The target is 2-amino-4-hydroxy-6-hydroxymethyldihydropteridine diphosphokinase, a folate biosynthesis enzyme, from Ligilactobacillus. The site spanned helices and their neighboring loops and strands, and the binder was an antibody Fv.

Target sequence: MKEINIVYLSLGTNLGNKVLNLKKIIKAFEDDPQIEILKKSSVFETSPVGGIEQDNFYNMVIKICTTYSPNELLKVIHLIEKQLKRIRNIRWGPRTADIDMLTFNNQEISTSCLKIPHPEMLNRLFVLKPLLEITHSAFYSYEKLKQAEKKILQNDDQKIINKGALK

Starting Fv: VH: QVQLVESGGGLVQPGGSLRLSCAASGLTIIIRAMNWVRQAPGKGLEWVSVIYIAGSTYYADSVKGRFTISRHNSKNTLYLEMNSLRPEDTAVYYCARAVGQLRARLDVWGQGTTVTVSS VL: DIQLTQSPSSLSASVGDRVTITCQASQDISKYLNWYQQKPGKAPKLLIYDANKLETGVPSRFSASGSGTDFTFTISSLQPEDIATYYCQHGYFTSPNPLTFGGGTKVEIK

In silico complex, binder last:
């Protein structure tokens, strides 16, 4: 019997029809028989950083259960991003799909290809807001998430708008 | 329109080998869980093998060690390499796409290709 | 390993008759049972999934119900084109043997 793993994923896009792009990512996970989506956050809109002119990002977080190992899931993520034509030339440029693994069970993973928990999880309001929306006090790092959100809201210019559920 | 077309079946002697192909159109096989299911003459359906999206493979006990499932991404083709064939491997072989959120159903099937193993 | 037992193995009925086929699982499988139709010389076709959900394009005379270990499949008014063998199927992708089929039920017209 394969072990079932609980994973949180951050999904983002700032290119083209952003709602449609998020729907395509969700569909790709729904079409994978080794994945079941358990919860979806609201969609949040955020401003791009730096001096690069581009559209705002739409971001959300999903909770899944899966029979994939961490490395297998990373492969699947890369296949989905490639199929949706992720643009890699510009670090802050337009993106059709950006999928980040935030947590994998309660594991700590640090390889050349994968760091879990995601190293920016506590630094990005567009991760923290949707993640807090679909977690609760029993979540392993819940108090760290709340402390990080409070710190950012007090000391950082990150702006975020809740756009509601993905329609 | 989604379509799966099997080929490569034929008559082979016991101990022989065959490679079955399943050409896909209207779907991309590297982002799907793909299966082989077989049906012996006058018998029911028997699952044979699966290749998952991440590339892991699993086999029914009756074929483990003798059959290999694989895919060619640029050709959008699924394969079943069958070695050390036995008379009980005689069947129509179907390729099929599996969907479901951890629950498996087969929503798209090919027409099948016939393998006959006899001396 | 989960085993699926279909009953009856075959049946004959008249056009317009109500036909009922049963599938019994060797252990509780919740609602995770699917039904397929296989016409002579053709590949199987998915009709119903997750115990009672009709696949797109399937006529409404087909229905199914059940949960746990006992499942039923019904054709409310048998048509000539419904001559086929019907299979129940269960599968989890957590199992090394992810797909299990019932033995089939052959439906014929009197």

All structures and binding outcomes here were computed, and none was measured. Residues are numbered sequentially along each chain.

Initially, CDR-H1 met target Asp31, Pro33, Leu79 and Gln83, while CDR-H2 reached target Lys2, Asp32, Gln34, Tyr68, Glu72 and Val76. CDR-H3 ran along target Pro33 to Ile37, and CDR-L3 touched target Lys2, Ile4, Pro33 and Thr67. Each mutant was built on the best design so far, the current lead, and replaced it only if predicted to bind better.

## Mutant 1

Light-chain Tyr92→Lys was predicted to boost binding. Neither side chain held a steady contact with the target. Nearby in CDR-L3, Phe93 gained packing against target Gln34, and Thr94 lost its backbone hydrogen bond to target Lys2. The benefit may therefore have been indirect, arising from how the loop settled. The substitution was kept.

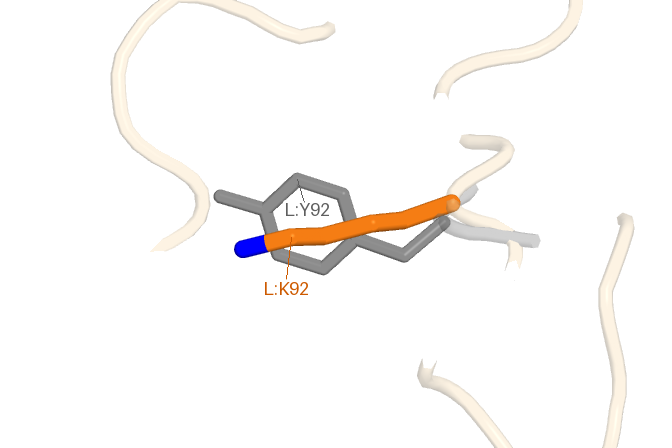
Light-chain Tyr92→Lys is shown with the old side chain gray and the new one orange; target residues, blue in other close-ups, are too distant to appear. Each close-up shows one of several predicted models, with close polar atoms joined by dashes; some don't hold up in repeat predictions, and the text doesn't count them.

## Mutant 2

With heavy-chain Ala54→Tyr/light-chain Phe93→Arg, computed binding went down sharply. The alanine had fitted against target Tyr68 and Glu72, and the phenylalanine against target Gln34, but the mutant could not be placed reliably. Crowding at the first position or an aromatic face exchanged for a charge at the second could have been responsible.

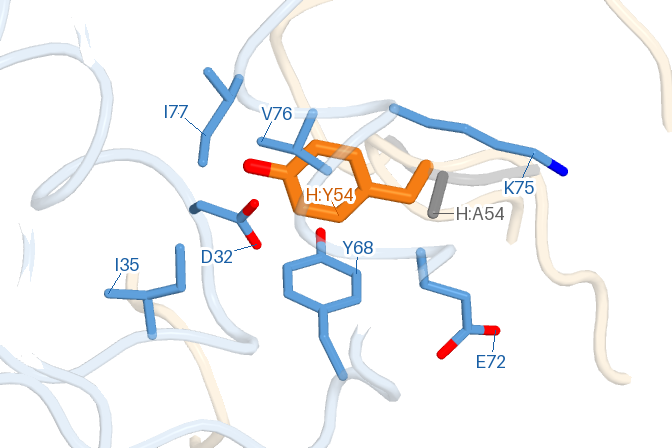
Heavy-chain Ala54→Tyr is overlaid on the earlier pose near target Tyr68, Glu72, Lys75 and Val76.

## Mutant 3

Predicted affinity was lower for heavy-chain Tyr52→Phe. Both rings lay against target Gln34. Elsewhere, heavy-chain Arg103 gained a salt bridge to target Glu36, while heavy-chain Leu102 lost its packing with target Ile35. Removing one hydroxyl apparently shifted CDR-H3, and the new ion pair may not have repaid the loss of close fit.

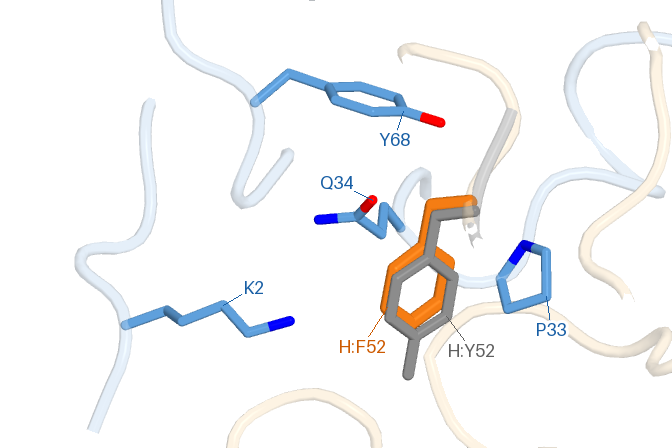
Heavy-chain Tyr52→Phe appears with target Lys2, Pro33, Gln34 and Tyr68.

## Mutant 4

Heavy-chain Ala104→Phe was predicted to be severely damaging. The alanine had made no lasting target contact, yet the mutant had no well-defined binding position. Contacts did not explain this, although a bulky ring could have disturbed the shape of CDR-H3.

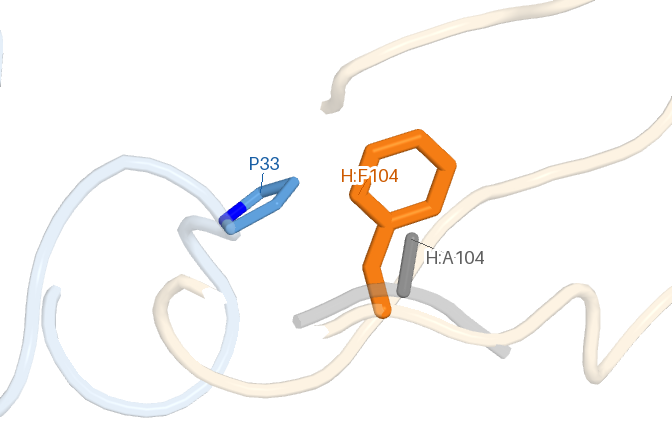
Heavy-chain Ala104→Phe is drawn with target Pro33.

## Mutant 5

Heavy-chain Ile53→Pro was predicted to be tolerated, leaving binding about unchanged. Proline kept the contact with target Asp32 but not Val76, and heavy-chain Ile31 lost touch with target Gln83. Those contacts may have been dispensable, or a stiffer loop may have offset their loss. The current lead retained isoleucine.

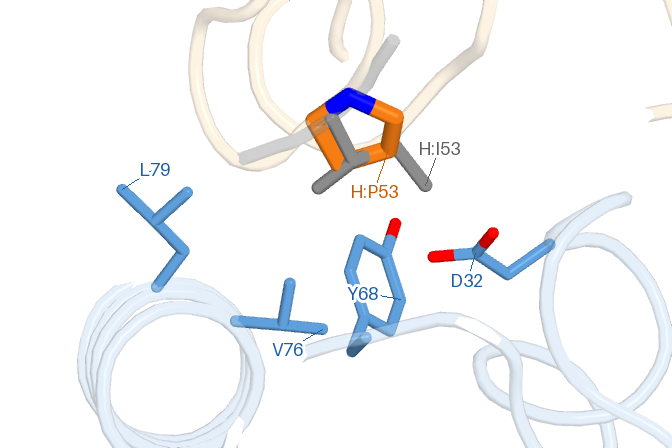
Heavy-chain Ile53→Pro is shown beside target Asp32, Tyr68, Val76 and Leu79.

## Mutant 6

The heavy-chain Ile31→Val mutant was predicted to bind far worse. Isoleucine had rested against target Leu79 and Gln83, and with valine no dependable complex emerged. Since valine is only one carbon smaller, the full reach of isoleucine probably mattered on this helix.

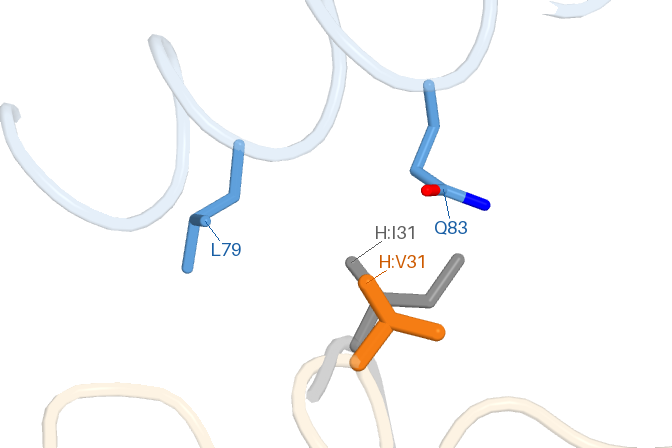
Heavy-chain Ile31→Val appears with target Leu79 and Gln83.

## Mutant 7

Light-chain Phe93→Trp was predicted to diminish binding greatly. Phenylalanine had leaned against target Gln34, whereas the mutant's placement was uncertain. Aromatic character alone seemed insufficient, perhaps because the larger indole did not fit.

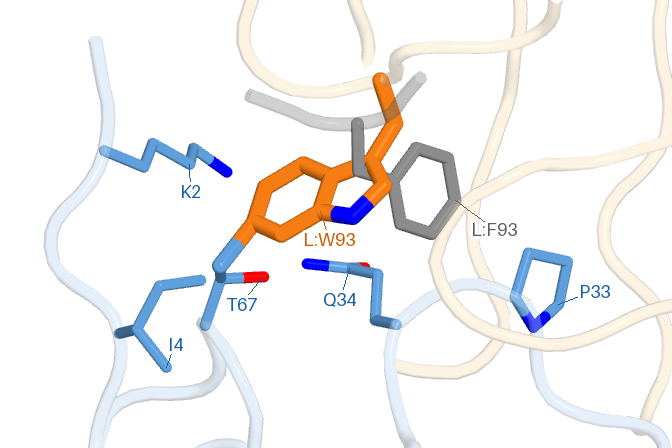
Light-chain Phe93→Trp is drawn among target Lys2, Ile4, Pro33, Gln34 and Thr67.

## Mutant 8

Computed binding fell steeply with heavy-chain Gly100→Leu. Glycine had grazed target Glu30, Asp32, Pro33 and Ile35, and the mutant found no convincing seat. Glycine permits close approach and unusual backbone angles, either of which leucine could have prevented.

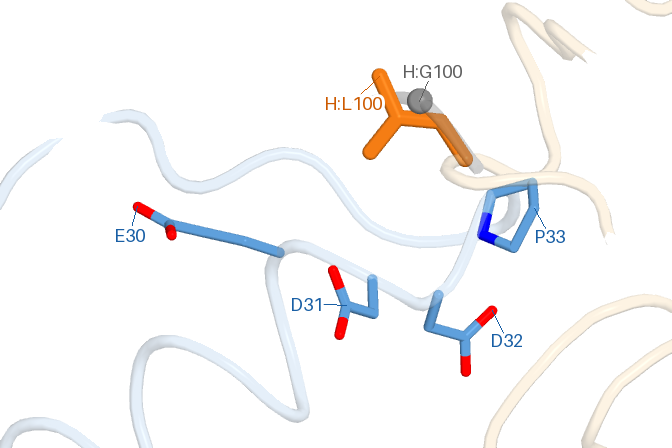
Heavy-chain Gly100→Leu is overlaid on the earlier pose beside target Glu30, Asp31, Asp32 and Pro33.

## Mutant 9

For heavy-chain Ile30→Leu/Gly100→Arg, predicted affinity was much lower. The isoleucine had touched target Leu79 and the glycine had skimmed the loop around target Pro33, but the new contacts could not be assigned. Mutant 8 made the loss of glycine the likelier cause, although neither substitution was tested alone.

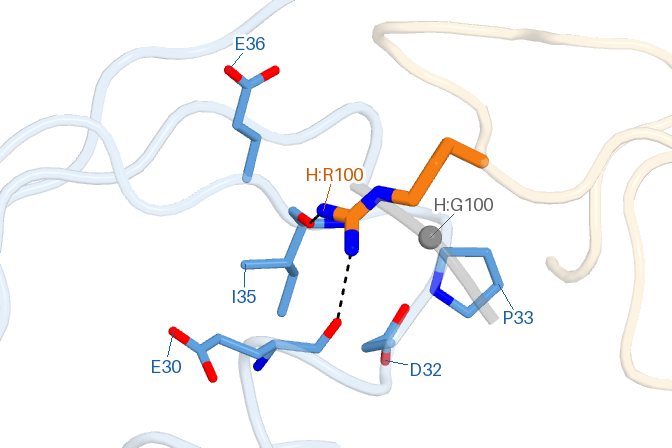
Heavy-chain Gly100→Arg appears with target Glu30, Asp32, Pro33, Ile35 and Glu36.

## Mutant 10

Heavy-chain Tyr58→Phe/light-chain Ser95→Ile was predicted to be advantageous. In the current lead, the tyrosine had hydrogen-bonded to target Lys2, and the serine had no steady target partner. Afterward, phenylalanine made no lasting contact, while isoleucine lay against that lysine. A lysine's long hydrocarbon stem can accept nonpolar packing, which may have outweighed an exposed hydrogen bond. The two effects were not separated, and both substitutions were kept.

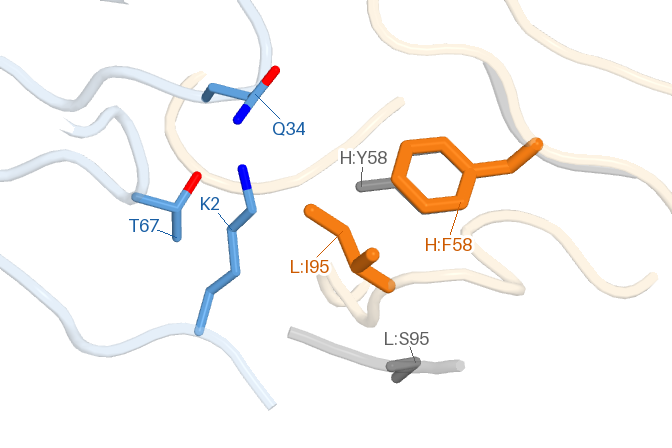
Light-chain Ser95→Ile and heavy-chain Tyr58→Phe are shown near target Lys2, Gln34 and Thr67, with the old binder overlaid on the new pose.

## Mutant 11

Heavy-chain Ile53→His/Leu102→Tyr was predicted to be highly damaging. The isoleucine had contacted target Asp32 and Val76. The leucine had lain along target Gln34, Ile35 and Glu36, making a backbone hydrogen bond to target Pro33. No trustworthy arrangement remained, and either of the larger, more polar rings might have spoiled the fit.

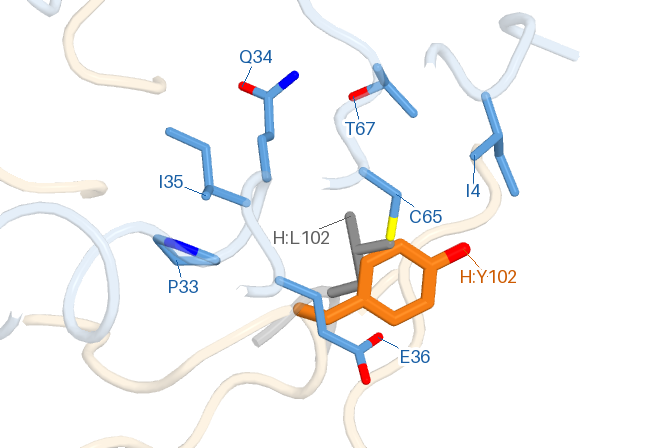
Heavy-chain Leu102→Tyr is drawn near target Pro33 to Glu36, Cys65 and Thr67.

## Mutant 12

Computed binding went up with heavy-chain Ile30→Val/Leu106→Phe. Valine preserved the contact with target Leu79, and neither residue at heavy-chain position 106 steadily engaged the target. The contacts thus left the gain unexplained, though firmer packing at the base of CDR-H3 was one possibility. Both substitutions entered the current lead.

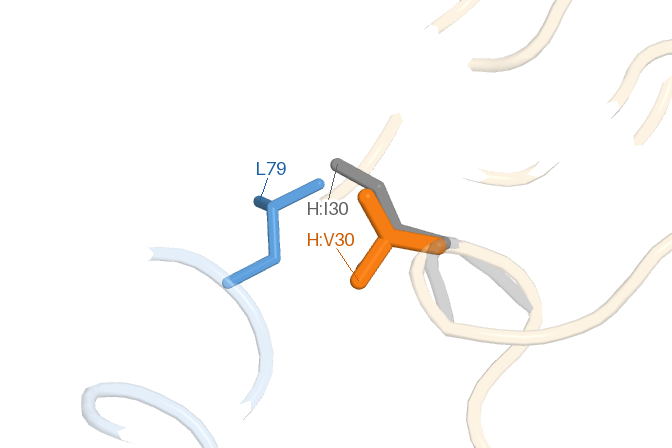
Heavy-chain Ile30→Val appears beside target Leu79.

## Mutant 13

The heavy-chain Ala54→Glu/light-chain Ile95→Leu mutant was predicted to bind much worse. The alanine had nestled against target Tyr68 and Glu72, its backbone hydrogen-bonded to target Lys75, while the isoleucine only brushed target Met1 and Lys2. The mutant's orientation was unresolved. Glutamate could have crowded the site or repelled target Glu72, but a contribution from leucine could not be excluded.

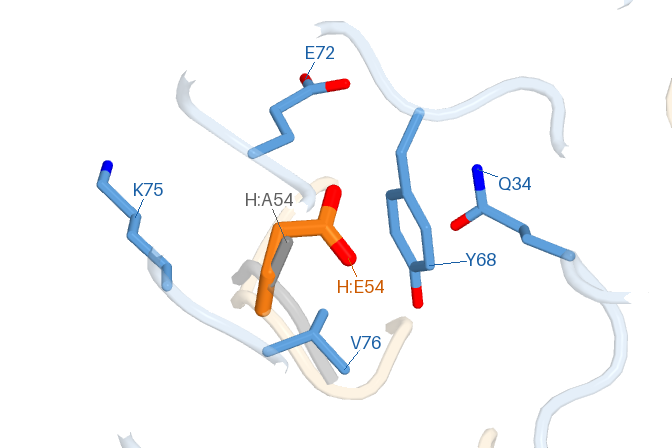
Heavy-chain Ala54→Glu is shown with target Gln34, Tyr68, Glu72, Lys75 and Val76.

## Mutant 14

Heavy-chain Tyr52→Gln/Leu102→Phe was predicted to diminish binding severely. Both original residues had pressed against target Gln34, with the leucine also engaging target Pro33, Ile35 and Glu36. The mutant gave no reliable complex. Losing one ring or adding another could each have upset the fit around this segment.

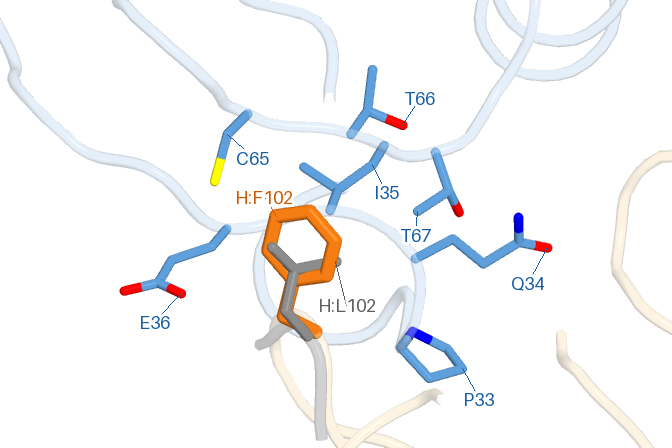
Heavy-chain Leu102→Phe is drawn with target Pro33 to Glu36 and Cys65 to Thr67.

## Mutant 15

Heavy-chain Tyr52→Phe, repeated on the current lead, gave far lower predicted affinity. Phenylalanine kept the contact with target Gln34 and added one with target Pro33, so lost packing did not explain the drop. Together with mutant 3, this pointed to a role for the hydroxyl, although no hydrogen bond from it to the target was identified.

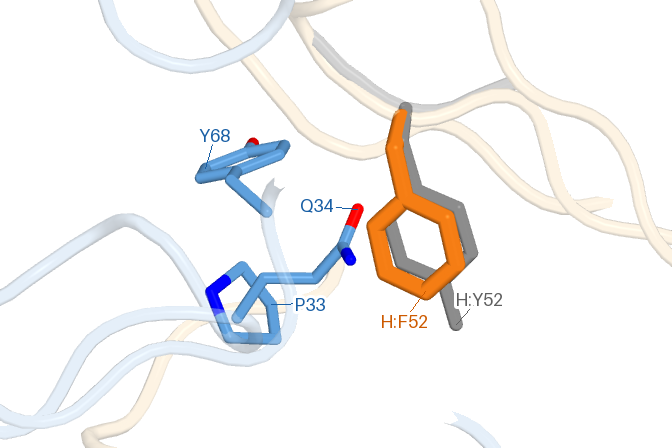
Heavy-chain Tyr52→Phe appears with target Pro33, Gln34 and Tyr68.

## Mutant 16

With heavy-chain Gly100→Pro/light-chain Ile95→Val, computed binding went far down. The glycine had lightly touched target Glu30 to Pro33 and Ile35, and the isoleucine target Met1 and Lys2. The mutant could not be positioned with confidence. Proline adds bulk and restricts the backbone, making it a plausible cause, but the valine's share was unknown.

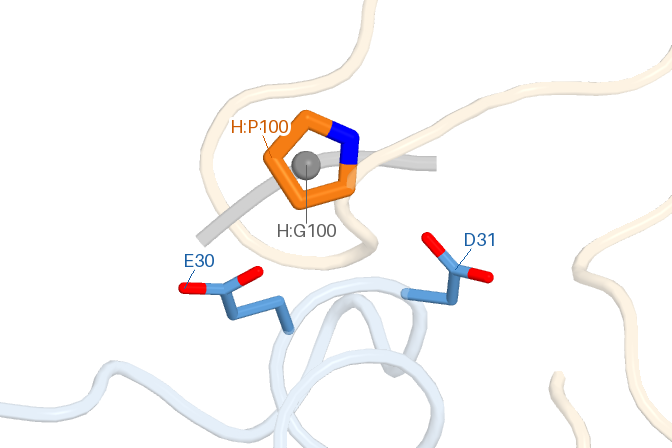
Heavy-chain Gly100→Pro is shown beside target Glu30 and Asp31.

## Mutant 17

Heavy-chain Arg32→Asn was predicted to boost binding. Arginine had formed a salt bridge with target Asp31, whereas asparagine made no steady contact, so the contacts alone did not account for the gain. Immobilizing and partly desolvating a long charged side chain may have cost more than the bridge returned. The substitution was kept.

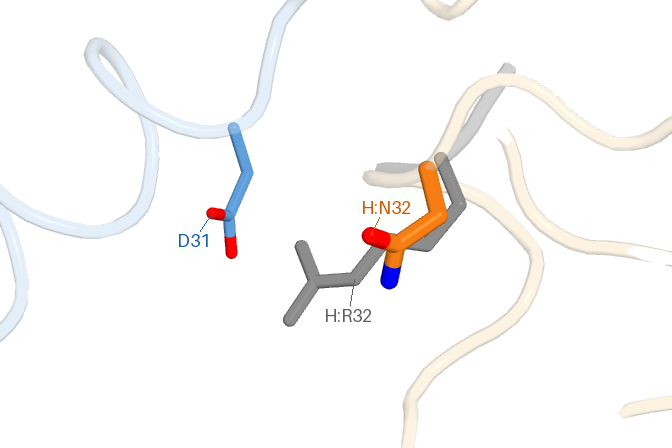
Heavy-chain Arg32→Asn is drawn with target Asp31.

## The final design

Mutant 17 was the best overall, with a confidently modelled interface and far higher predicted affinity than the starting Fv. It carried heavy-chain Ile30→Val/Arg32→Asn/Tyr58→Phe/Leu106→Phe and light-chain Tyr92→Lys/Ser95→Ile.

Final Fv: VH: QVQLVESGGGLVQPGGSLRLSCAASGLTIVINAMNWVRQAPGKGLEWVSVIYIAGSTFYADSVKGRFTISRHNSKNTLYLEMNSLRPEDTAVYYCARAVGQLRARFDVWGQGTTVTVSS VL: DIQLTQSPSSLSASVGDRVTITCQASQDISKYLNWYQQKPGKAPKLLIYDANKLETGVPSRFSASGSGTDFTFTISSLQPEDIATYYCQHGKFTIPNPLTFGGGTKVEIK

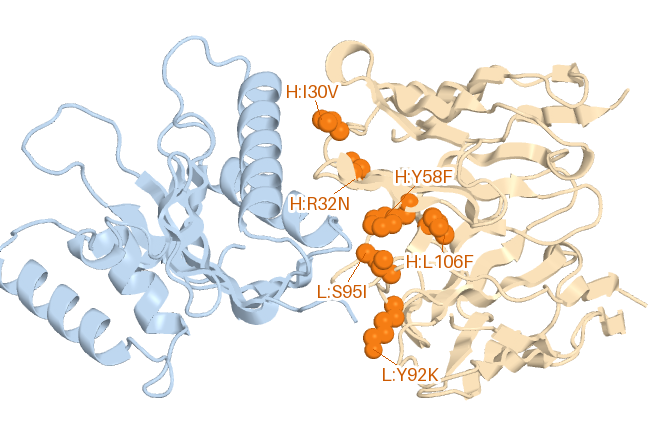
The final complex is shown with the target pale blue, the binder pale orange and the side chains that differ from the start as orange spheres.

The predictions favored a close fit around target Pro33 to Ile37. In the final complex, heavy-chain Leu102 lay along this segment, making backbone hydrogen bonds to target Pro33 and Ile35, and heavy-chain Gln101 hydrogen-bonded to the backbone of target Ile37. Target Pro33 and Gln34 were covered by two particular rings: heavy-chain Tyr52, preferred over phenylalanine, and light-chain Phe93, preferred over tryptophan.

Around this center, the favored side chains were mostly aliphatic. Heavy-chain Val30 and Ile31 met target Leu79, heavy-chain Ala54 met target Tyr68 and Glu72, and light-chain Ile95 met target Lys2. Heavy-chain position 53 accepted isoleucine or proline, and neutral asparagine was preferred to a salt-bridging arginine at heavy-chain position 32.

The predictions argued against shortening heavy-chain Ile31 or enlarging heavy-chain Gly100 or Ala104. Larger residues at heavy-chain position 54 and aromatics at heavy-chain position 102 also looked unfavorable, although that evidence came only from paired substitutions.